Binder substitutions against a short-chain alcohol dehydrogenase

Target, a short-chain alcohol dehydrogenase: MSNKWTAADVPDQTGRVAVVTGANSGLGFDTAAVLADKGAHVVLAVRNLDKGKEAADRITSKSPNAVVSLQELDLTSLDSVRTAADQLRADYPRIDLLINNAGVMYVPTRESTKDGFEMQLGTNHLGAFALTGQLLDNMLPVEGSRVIAVSSVGHRILARIHFDDLQLERKYNRVEAYGQSKLANLLFTYELQRRLAAKGTPTIAAAAHPGFSDTELMRHLPGFIPDFIWRALTQPADMGALPILRAATDPNVQGGQYYGPDGIGEVRGHPKVVESSAQSHDEGLQRRLWTVSEELTGVTFPV

Starting binder: FAEAFKKVAREIIKEADDNDDTIEVKKQLRKRIKKYDDLVEAGDEENAKKQYDLLSIAVRLAIKLMMLEAKDKEEKEDKNN

The predicted pose of the binder on its target:
Amino acid sequence: MSNKWTAADVPDQTGRVAVVTGANSGLGFDTAAVLADKGAHVVLAVRNLDKGKEAADRITSKSPNAVVSLQELDLTSLDSVRTAADQLRADYPRIDLLINNAGVMYVPTRESTKDGFEMQLGTNHLGAFALTGQLLDNMLPVEGSRVIAVSSVGHRILARIHFDDLQLERKYNRVEAYGQSKLANLLFTYELQRRLAAKGTPTIAAAAHPGFSDTELMRHLPGFIPDFIWRALTQPADMGALPILRAATDPNVQGGQYYGPDGIGEVRGHPKVVESSAQSHDEGLQRRLWTVSEELTGVTFPV
Amino acid sequence: FAEAFKKVAREIIKEADDNDDTIEVKKQLRKRIKKYDDLVEAGDEENAKKQYDLLSIAVRLAIKLMMLEAKDKEEKEDKNN
């Protein structure tokens, strides 16, 4: 048994239902494809159904026995989340995995969702919060079920919860907005886990981050940055999916764990348990964000 | 690697244009350099390593921000041409 965990180490997923948000491309696609190849019934919850169908066809082309379904989901709209949750509950009475992978990053100017939320907080946290709360009844009785949040190393820098201006209406900084949303993913995960444990359910909550894999921006790399520094700061997208897959499937995972790459700065490498920021573990912040999230979304959790 | 990241951080502070986003990132870079140096001088290797990790993350985010701003500027100029 190697200390290098890979997709080959994902256990058999036969008989399990996995909902993966943002699964038509990138990390969500790579995550869904591995789960489907291992026998899961994977539901690709995507905003664009045409791109979802293309992703499903790619999965079944590579894994002919894969069972892949589509769900339309727009995390920028609480109405869309409610509709999707209603359909998912009706279609999947027992859900084993919910992987909240979808998100947006570094939106250059302040934008609002249809519900008036700042785009990054609204998409990355509030939409996922609302979806999770409306699906949790189908997960709570399921042995081995898990809710997985996808955070980022960005939760460590310029990140705080701006309770006095959550929607960043007075001052918007794209790095601060992203950091707020990714810190919120962790605060949500740890509070959810505390509530799941207190209720004595078999469901656990855990989190993961992919490291860094943004090769499309390489042509804009400032000339004074040595190439070897930049190569040390990135990794391929399929490697970025491994922390998510480990958090979702490794039988040794405990609720409240956070998975990331094992390399320097958690940028690249194989998945292991890593530490999140001190503020992510502040239970007062966790509870306060939960209360505000329930108020903003109108969703109350069964835990 | 620490000296290479510190050198890159100082170049970012010097070379990046000031705007609402970069001013805050530059403050973070200065903070992480100072904390790292103070902990190394104090012989606190474990906490120095933690600050080094934070510095590396801040450097990566600063580079990404510069790349995104360059991309945004290119796309605006393409529309005007």
């Amino acid at each position: 048994m190697s200390n290098k965990w890979t997709a080959a180490d994902v256990p058999d997923q036969t008989g399990r239902v996995a909902v993966v948000t943002g699964a038509n491309s990138g990390l969500g696609f790579d995550t869904a494809a591995v789960l489907a190849d291992k026998g899961a019934h994977v539901v690709l919850a995507v905003r664009n159904l045409d791109k979802g169908k293309e992703a499903a066809d790619r999965i079944t082309s590579k894994s002919p026995n894969a069972v892949v379904s589509l769900q339309e989901l727009d995390l920028t709209s609480l109405d869309s989340v409610r509709t999707a949750a209603d359909q998912l509950r009706a279609d999947y009475p027992r859900i084993d995995l919910l992987i909240n992978n979808a998100g947006v990053m570094y939106v250059p100017t302040r934008e609002s969702t249809k519900d008036g939320f700042e785009m990054q907080l609204g998409t990355n946290h509030l939409g996922a919060f609302a979806l999770t709360g409306q699906l949790l009844d189908n997960m709570l009785p399921v042995e081995g079920s898990r809710v997985i949040a996808v955070s980022s190393v960005g939760h460590r820098i310029l990140a705080r919860i701006h309770f006095d201006d959550l929607q960043l209406e007075r001052k918007y900084n794209r790095v601060e907005a992203y950091g707020q949303s990714k810190l919120a993913n962790l605060l949500f995960t740890y509070e959810l886990q505390r509530r799941l444990a207190a209720k004595g359910t078999p469901t656990i909550a855990a989190a993961a981050h992919p490291g860094f894999s943004d090769t499309e921006l390489m042509r804009h790399l400032p000339g004074f940055i040595p190439d070897f520094i930049w190569r040390a700061l990135t990794q391929p997208a399929d490697m970025g999916a491994l922390p998510i897959l480990r958090a979702a499937t490794d039988p040794n995972v405990q609720g409240g764990q956070y998975y990331g790459p094992d390399g320097i700065g958690e940028v690249r490498g194989h998945p292991k348990v890593v530490e999140s920021s001190a503020q992510s573990h502040d239970e007062g912040l966790q509870r306060r964000l939960w209360t505000v999230s329930e108020e903003l979304t109108g969703v109350t959790f069964p835990v | 690697f620490a000296e290479a990241f510190k050198k890159v951080a100082r170049e970012i502070i010097k070379e990046a244009d000031d705007n609402d986003d970069t001013i805050e990132v530059k403050k973070q870079l200065r903070k992480r350099i100072k904390k790292y140096d103070d902990l190394v001088e104090a012989g606190d290797e474990e906490n120095a390593k933690k600050q080094y990790d934070l510095l590396s993350i801040a450097v990566r985010l600063a580079i990404k921000l510069m790349m995104l701003e360059a991309k945004d500027k290119e796309e605006k100029e393409d529309k005007n041409n």

All structures and outcomes here are computed predictions, not measurements, and real binding may differ.

1. If Ile12 to Ala and Met67 to Lys were the only differences from the starting binder, our first baseline, would binding remain the same? No, it is predicted to decrease. In the baseline, Ile12 rests on target Phe224, and Met67 sits among target Leu217, His220, Leu221 and Trp230. The mutant cannot be placed reliably. Shrinking one nonpolar side chain or putting a charge in greasy surroundings could each be responsible.

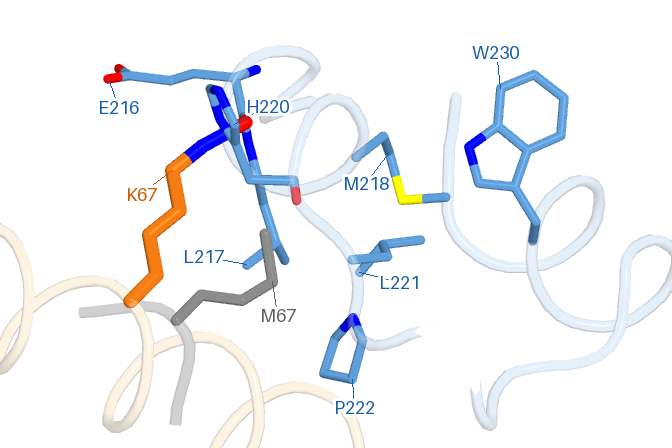
Met67 to Lys near target Leu217, His220, Leu221 and Trp230, with the old side chain gray, the new one orange and target residues blue. These views use one predicted model apiece and draw its polar contacts as dashes; the discussion ignores those that don't recur across predictions.

2. Say we engineer Glu15 to Lys and Arg32 to Lys into the binder. Gain, loss, or no real change in binding? A predicted loss. Glu15, in helix 1, lies against target Phe224, while Arg32, in helix 2, has no consistent target partner. The charge reversal is therefore the likelier cause, but the mutant's position is too uncertain to show why.

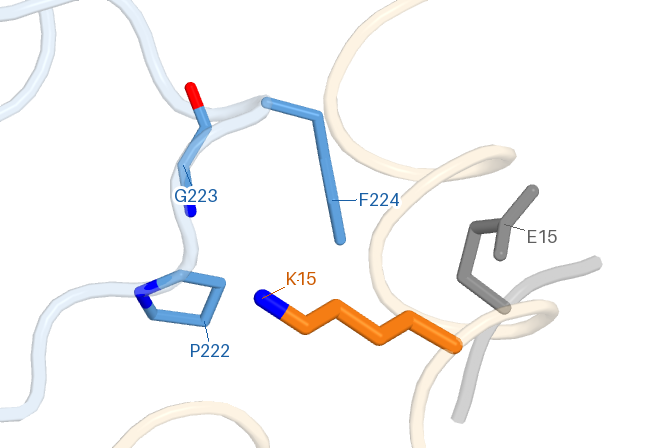
Glu15 to Lys, overlaid on the baseline's pose, near target Pro222, Gly223 and Phe224.

3. Would Asp72 to Glu disrupt binding to the target? No, it greatly enhances predicted binding, and this mutant becomes the baseline. Both acids form a salt bridge from helix 3 to target Arg174, and Glu72 also meets target Pro108. Elsewhere, binder Glu24 gains a salt bridge with target Lys171. The extra methylene may let the charges pair in a more comfortable geometry.

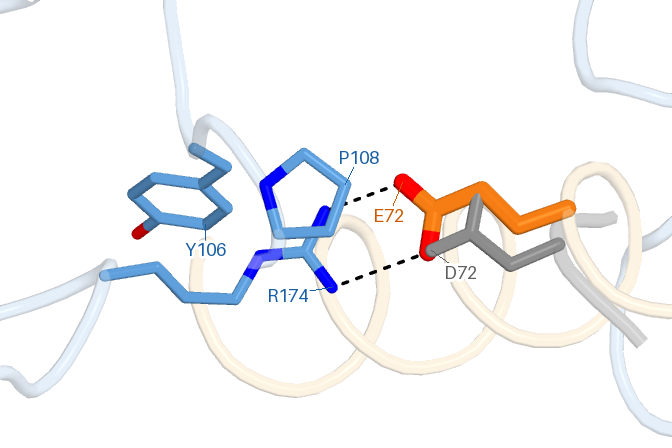
Asp72 to Glu beside target Tyr106, Pro108 and Arg174.

4. If Met66 to Tyr and Glu74 to Tyr were the only differences from the baseline, would binding remain the same? No, it is expected to decrease. Binder position 66 keeps target Pro222 but loses Phe224. Tyr74 leans on target His220, giving up glutamate's hydrogen bond to it and salt bridge with target Arg219. Either substitution could account for the decline.

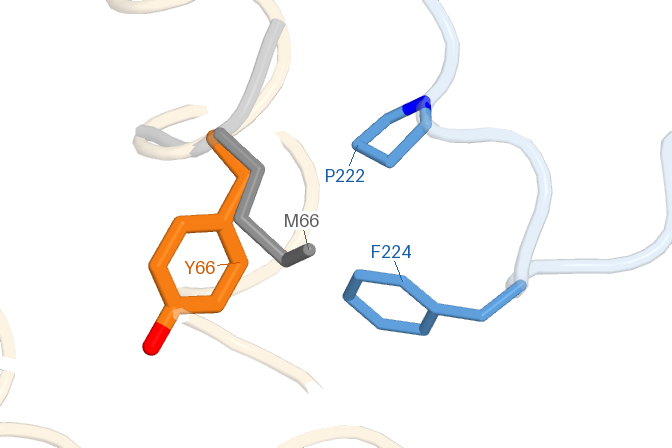
Met66 to Tyr beside target Pro222 and Phe224.

5. Say we engineer Gln28 to Thr into the binder. Gain, loss, or no real change in binding? No real change is predicted, so the baseline stays. Gln28, in helix 2, rests against target Leu158, which the shorter threonine only grazes. That contact apparently contributes little.

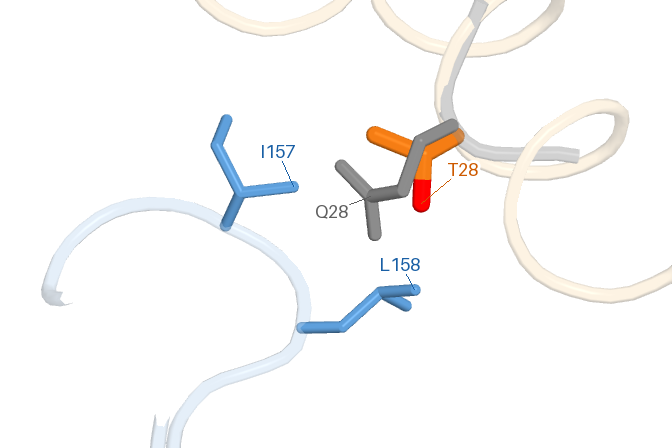
Gln28 to Thr near target Ile157 and Leu158.

6. Would Asp21 to Asn disrupt binding to the target? No, modelled binding looks undisturbed, and the baseline is kept. Both side chains lie against target Asn173 and Arg174 and hydrogen-bond to the latter's backbone. A neutral amide can make that bond too, so the charge seems dispensable.

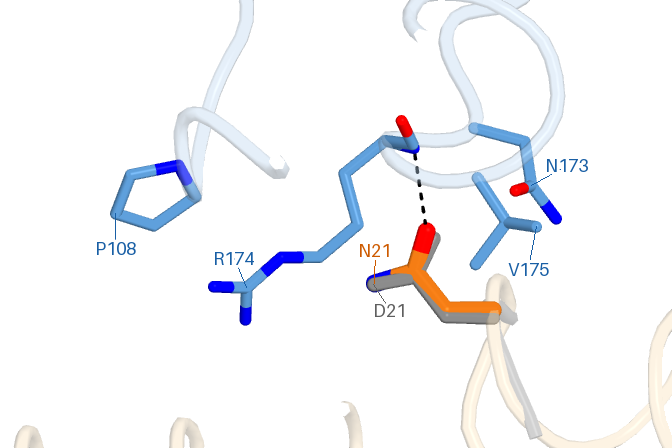
Asp21 to Asn beside target Asn173, Arg174 and Val175.

7. If Asp20 to Glu and Glu72 to Asp were the only differences from the baseline, would binding remain the same? No, it is predicted to decrease. Binder position 20 keeps its backbone hydrogen bond to target Asn173, and Asp72 retains both target Pro108 and the Arg174 salt bridge. These contacts do not explain the loss, although mutant 3 points to the shorter acid at position 72.

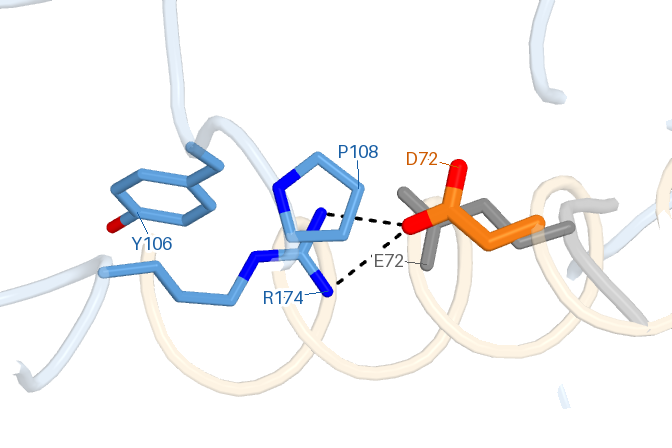
Glu72 to Asp beside target Tyr106, Pro108 and Arg174.

8. Say we engineer Leu65 to Arg and Met67 to Leu into the binder. Gain, loss, or no real change in binding? A large predicted loss. Baseline Leu65 nestles against target Tyr106 and Arg174, and Met67 against the target's Leu221 and Trp230 patch. No dependable arrangement emerges for the mutant. An arginine facing target Arg174 could be repelled, but neither substitution is tested alone.

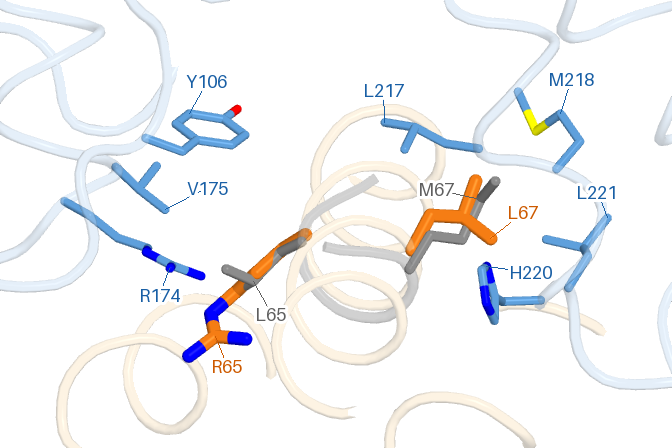
Leu65 to Arg and Met67 to Leu, with target Tyr106, Arg174, Leu217, His220 and Leu221.

9. Would Met67 to Ile disrupt binding to the target? No, computed binding looks undisturbed, and the baseline keeps methionine. Isoleucine reaches the same target residues, Leu217, His220, Leu221 and Trp230, although binder Leu68 slips off Leu217. This patch seems to accept another hydrophobic side chain of similar size.

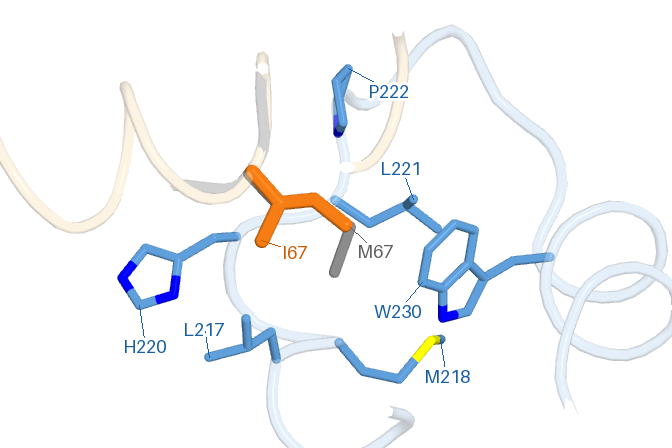
Met67 to Ile among target Leu217, His220, Leu221 and Trp230.

10. If Asp21 to Asn and Ala58 to Tyr were the only differences from the baseline, would binding remain the same? No, it is expected to decrease. Asn21 keeps its hydrogen bond and is harmless alone, which implicates Tyr58. The ring presses on target Ile157, which alanine only brushes, while binder Glu24 loses target Lys171 and binder Val25 loses target Val175. The added bulk may displace helix 2.

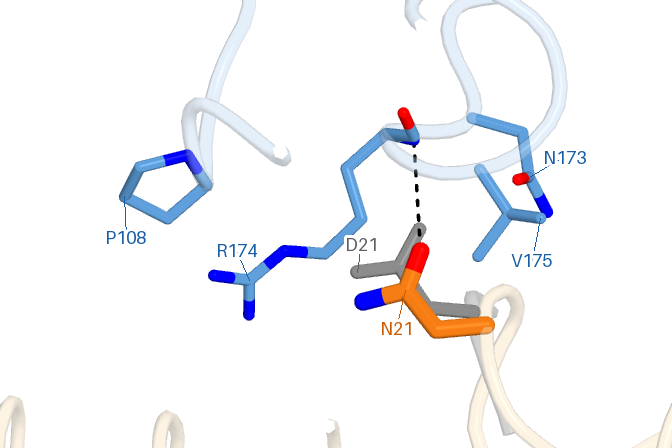
Asp21 to Asn near target Pro108, Asn173 and Arg174.

11. Say we engineer Glu24 to Phe into the binder. Gain, loss, or no real change in binding? A predicted loss. Glu24 pairs with target Lys171 but sits near the like charge of target Glu176. Phenylalanine lies against target Leu158 and Glu176 and forfeits that pairing, while binder Asp21 trades its hydrogen bond to target Arg174's backbone for a salt bridge. Relieving the repulsion apparently does not repay these changes.

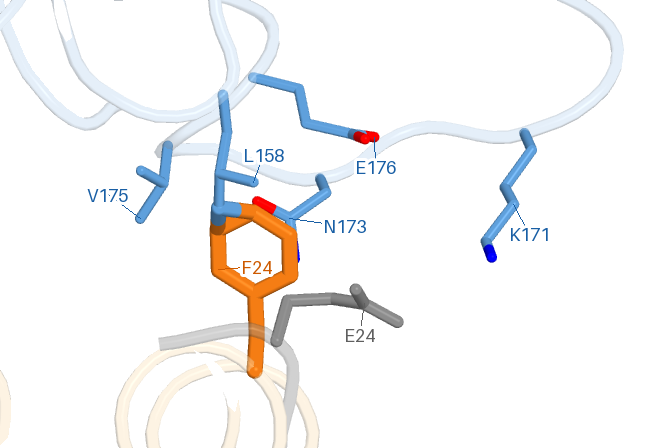
Glu24 to Phe near target Leu158, Lys171 and Glu176.

12. Would Lys71 to Arg disrupt binding to the target? No, predicted binding is about the same, so lysine stays. Arginine preserves the contacts with target Leu217 and His220 and adds a salt bridge to target Glu216. The cost of stripping water from both charges may cancel the benefit.

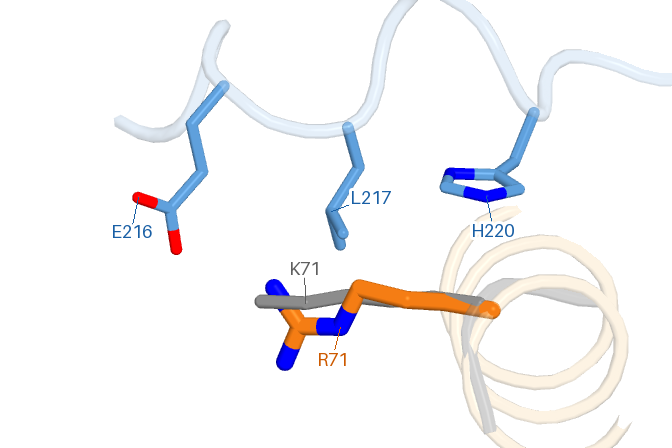
Lys71 to Arg beside target Glu216, Leu217 and His220.

13. If Asp21 to Asn and Tyr52 to Phe were the only differences from the baseline, would binding remain the same? No, it is predicted to increase, and both substitutions join the baseline. Position 21 keeps its contacts and makes no difference alone, so Phe52 probably supplies the gain. Unlike tyrosine, it settles on target Ile264, a nonpolar partner that may prefer a ring without a hydroxyl. Binder Phe1 and Ala4 also pick up nonpolar contacts.

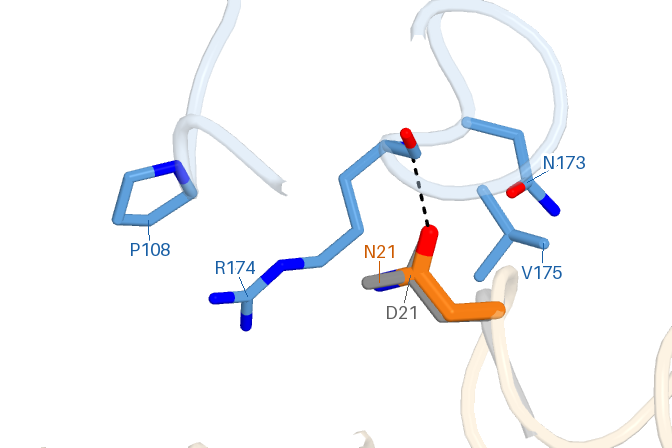
Asp21 to Asn with target Asn173, Arg174 and Val175.

14. Say we engineer Val25 to Met and Ser56 to Val into the binder. Gain, loss, or no real change in binding? A predicted gain, and both are carried forward. Met25 keeps target Val175 and extends to target Ile157. Val56 sits against target Ile264 and Gly265, which serine only skims. Both plausibly cover more nonpolar surface, but their contributions cannot be separated.

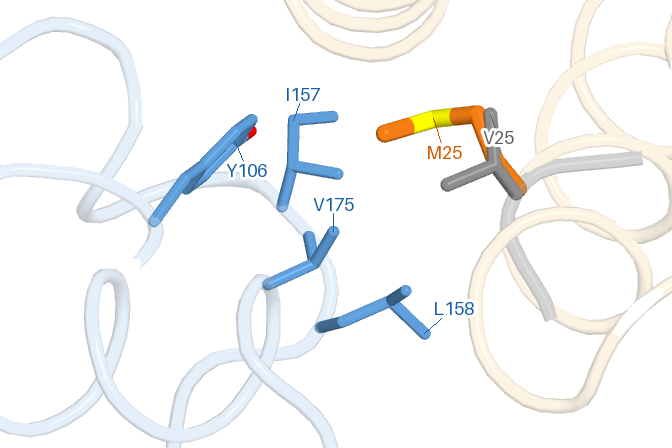
Val25 to Met near target Ile157, Leu158 and Val175.

15. Would Leu65 to Phe disrupt binding to the target? Yes, modelled binding is severely disrupted. Leucine fits among target Tyr106, Arg174 and Val175, whereas phenylalanine retains only Arg174, and binder Met25 loses target Ile157. The broad, rigid ring probably has the wrong shape here, despite being hydrophobic.

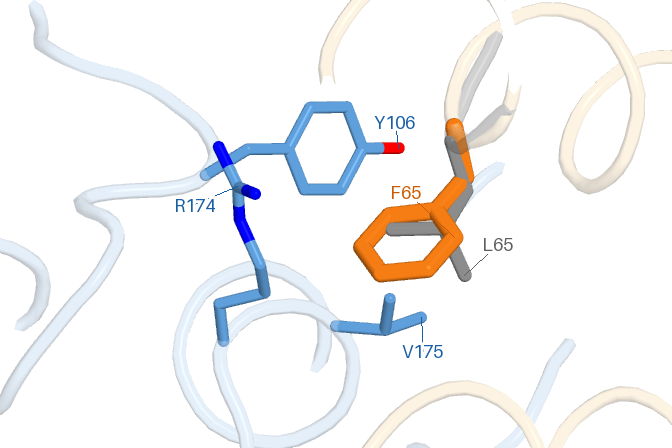
Leu65 to Phe among target Tyr106, Arg174 and Val175.

16. If Ala4 to Met and Ala58 to Phe were the only differences from the baseline, would binding remain the same? No, it is expected to fall sharply. Met4 keeps target Phe228 and adds Ile229, while Phe58, like alanine, hardly reaches target Ile157. Binder Asp20 loses its hydrogen bond to target Asn173, and binder Asn21 switches its own from target Arg174 to Asn173. As in mutant 10, a ring at position 58 may unsettle helix 2, though Met4 could share the blame.

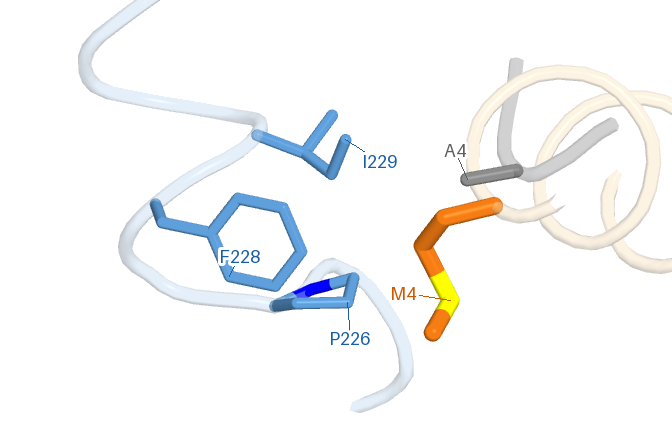
Ala4 to Met near target Pro226, Phe228 and Ile229.

17. Say we engineer Met67 to Ile and Lys71 to Asn into the binder. Gain, loss, or no real change in binding? No real change is predicted, and neither is kept. Ile67 holds target His220 and Leu221 but loses Leu217 and Trp230. Asn71 also leaves Leu217, yet gains a hydrogen bond to His220 that may compensate.

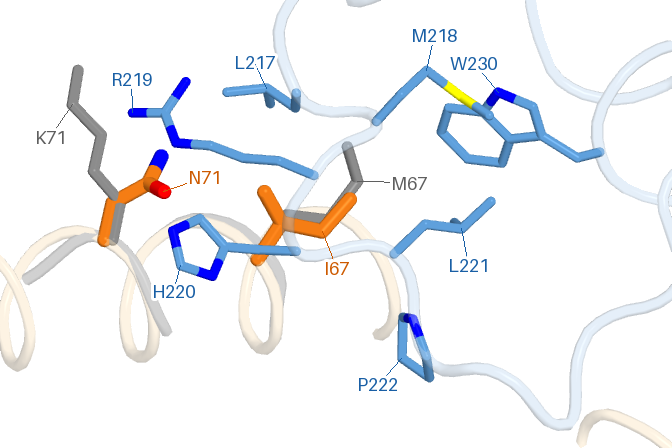
Met67 to Ile and Lys71 to Asn near target Leu217, His220, Leu221 and Trp230.

The best design overall is mutant 14, predicted to bind far better than the starting binder, with a confidently modelled interface. It carries Asp21 to Asn, Val25 to Met, Tyr52 to Phe, Ser56 to Val and Asp72 to Glu.

Its sequence: FAEAFKKVAREIIKEADDNDNTIEMKKQLRKRIKKYDDLVEAGDEENAKKQFDLLVIAVRLAIKLMMLEAKEKEEKEDKNN

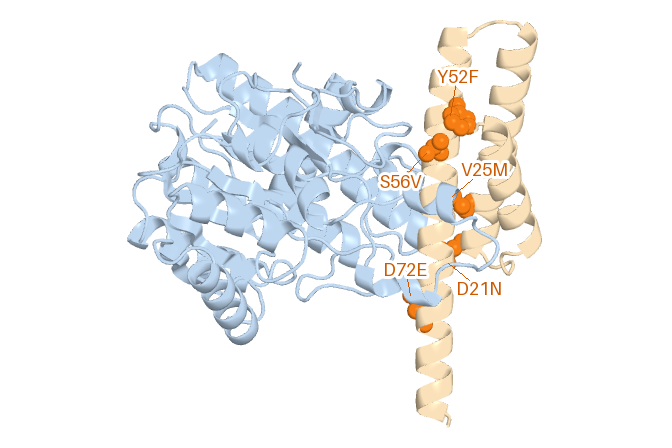
The whole final complex, with the target pale blue, the binder pale orange and side chains that differ from the start as orange spheres.

Against this target, the predictions favor a largely nonpolar face on helix 3. Phe52 and Val56 cover target Ile264, Ile57 and Leu61 meet target Ile157, and Leu65 fits among target Tyr106, Arg174 and Val175. Methionine or isoleucine at position 67 suits the patch around target Leu221. Helix 2 adds the long, flexible Met25, while helix 1 lays Phe5 and Ile12 on target Ile229 and Phe224.

Around that face, the favored design pairs charges: binder Arg60 and Lys64 with target Asp214, binder Glu74 with target Arg219, and binder Glu72, much preferred to aspartate, with target Arg174. Position 21 can hydrogen-bond as either aspartate or asparagine, and positions 28 and 71 tolerate the substitutions tried.

The predictions disfavor phenylalanine at binder positions 24 and 65, and probably any aromatic ring at 58. Paired substitutions also caution, less firmly, against positive charge at 15, 65 or 67, alanine at 12, and tyrosine at 66 or 74.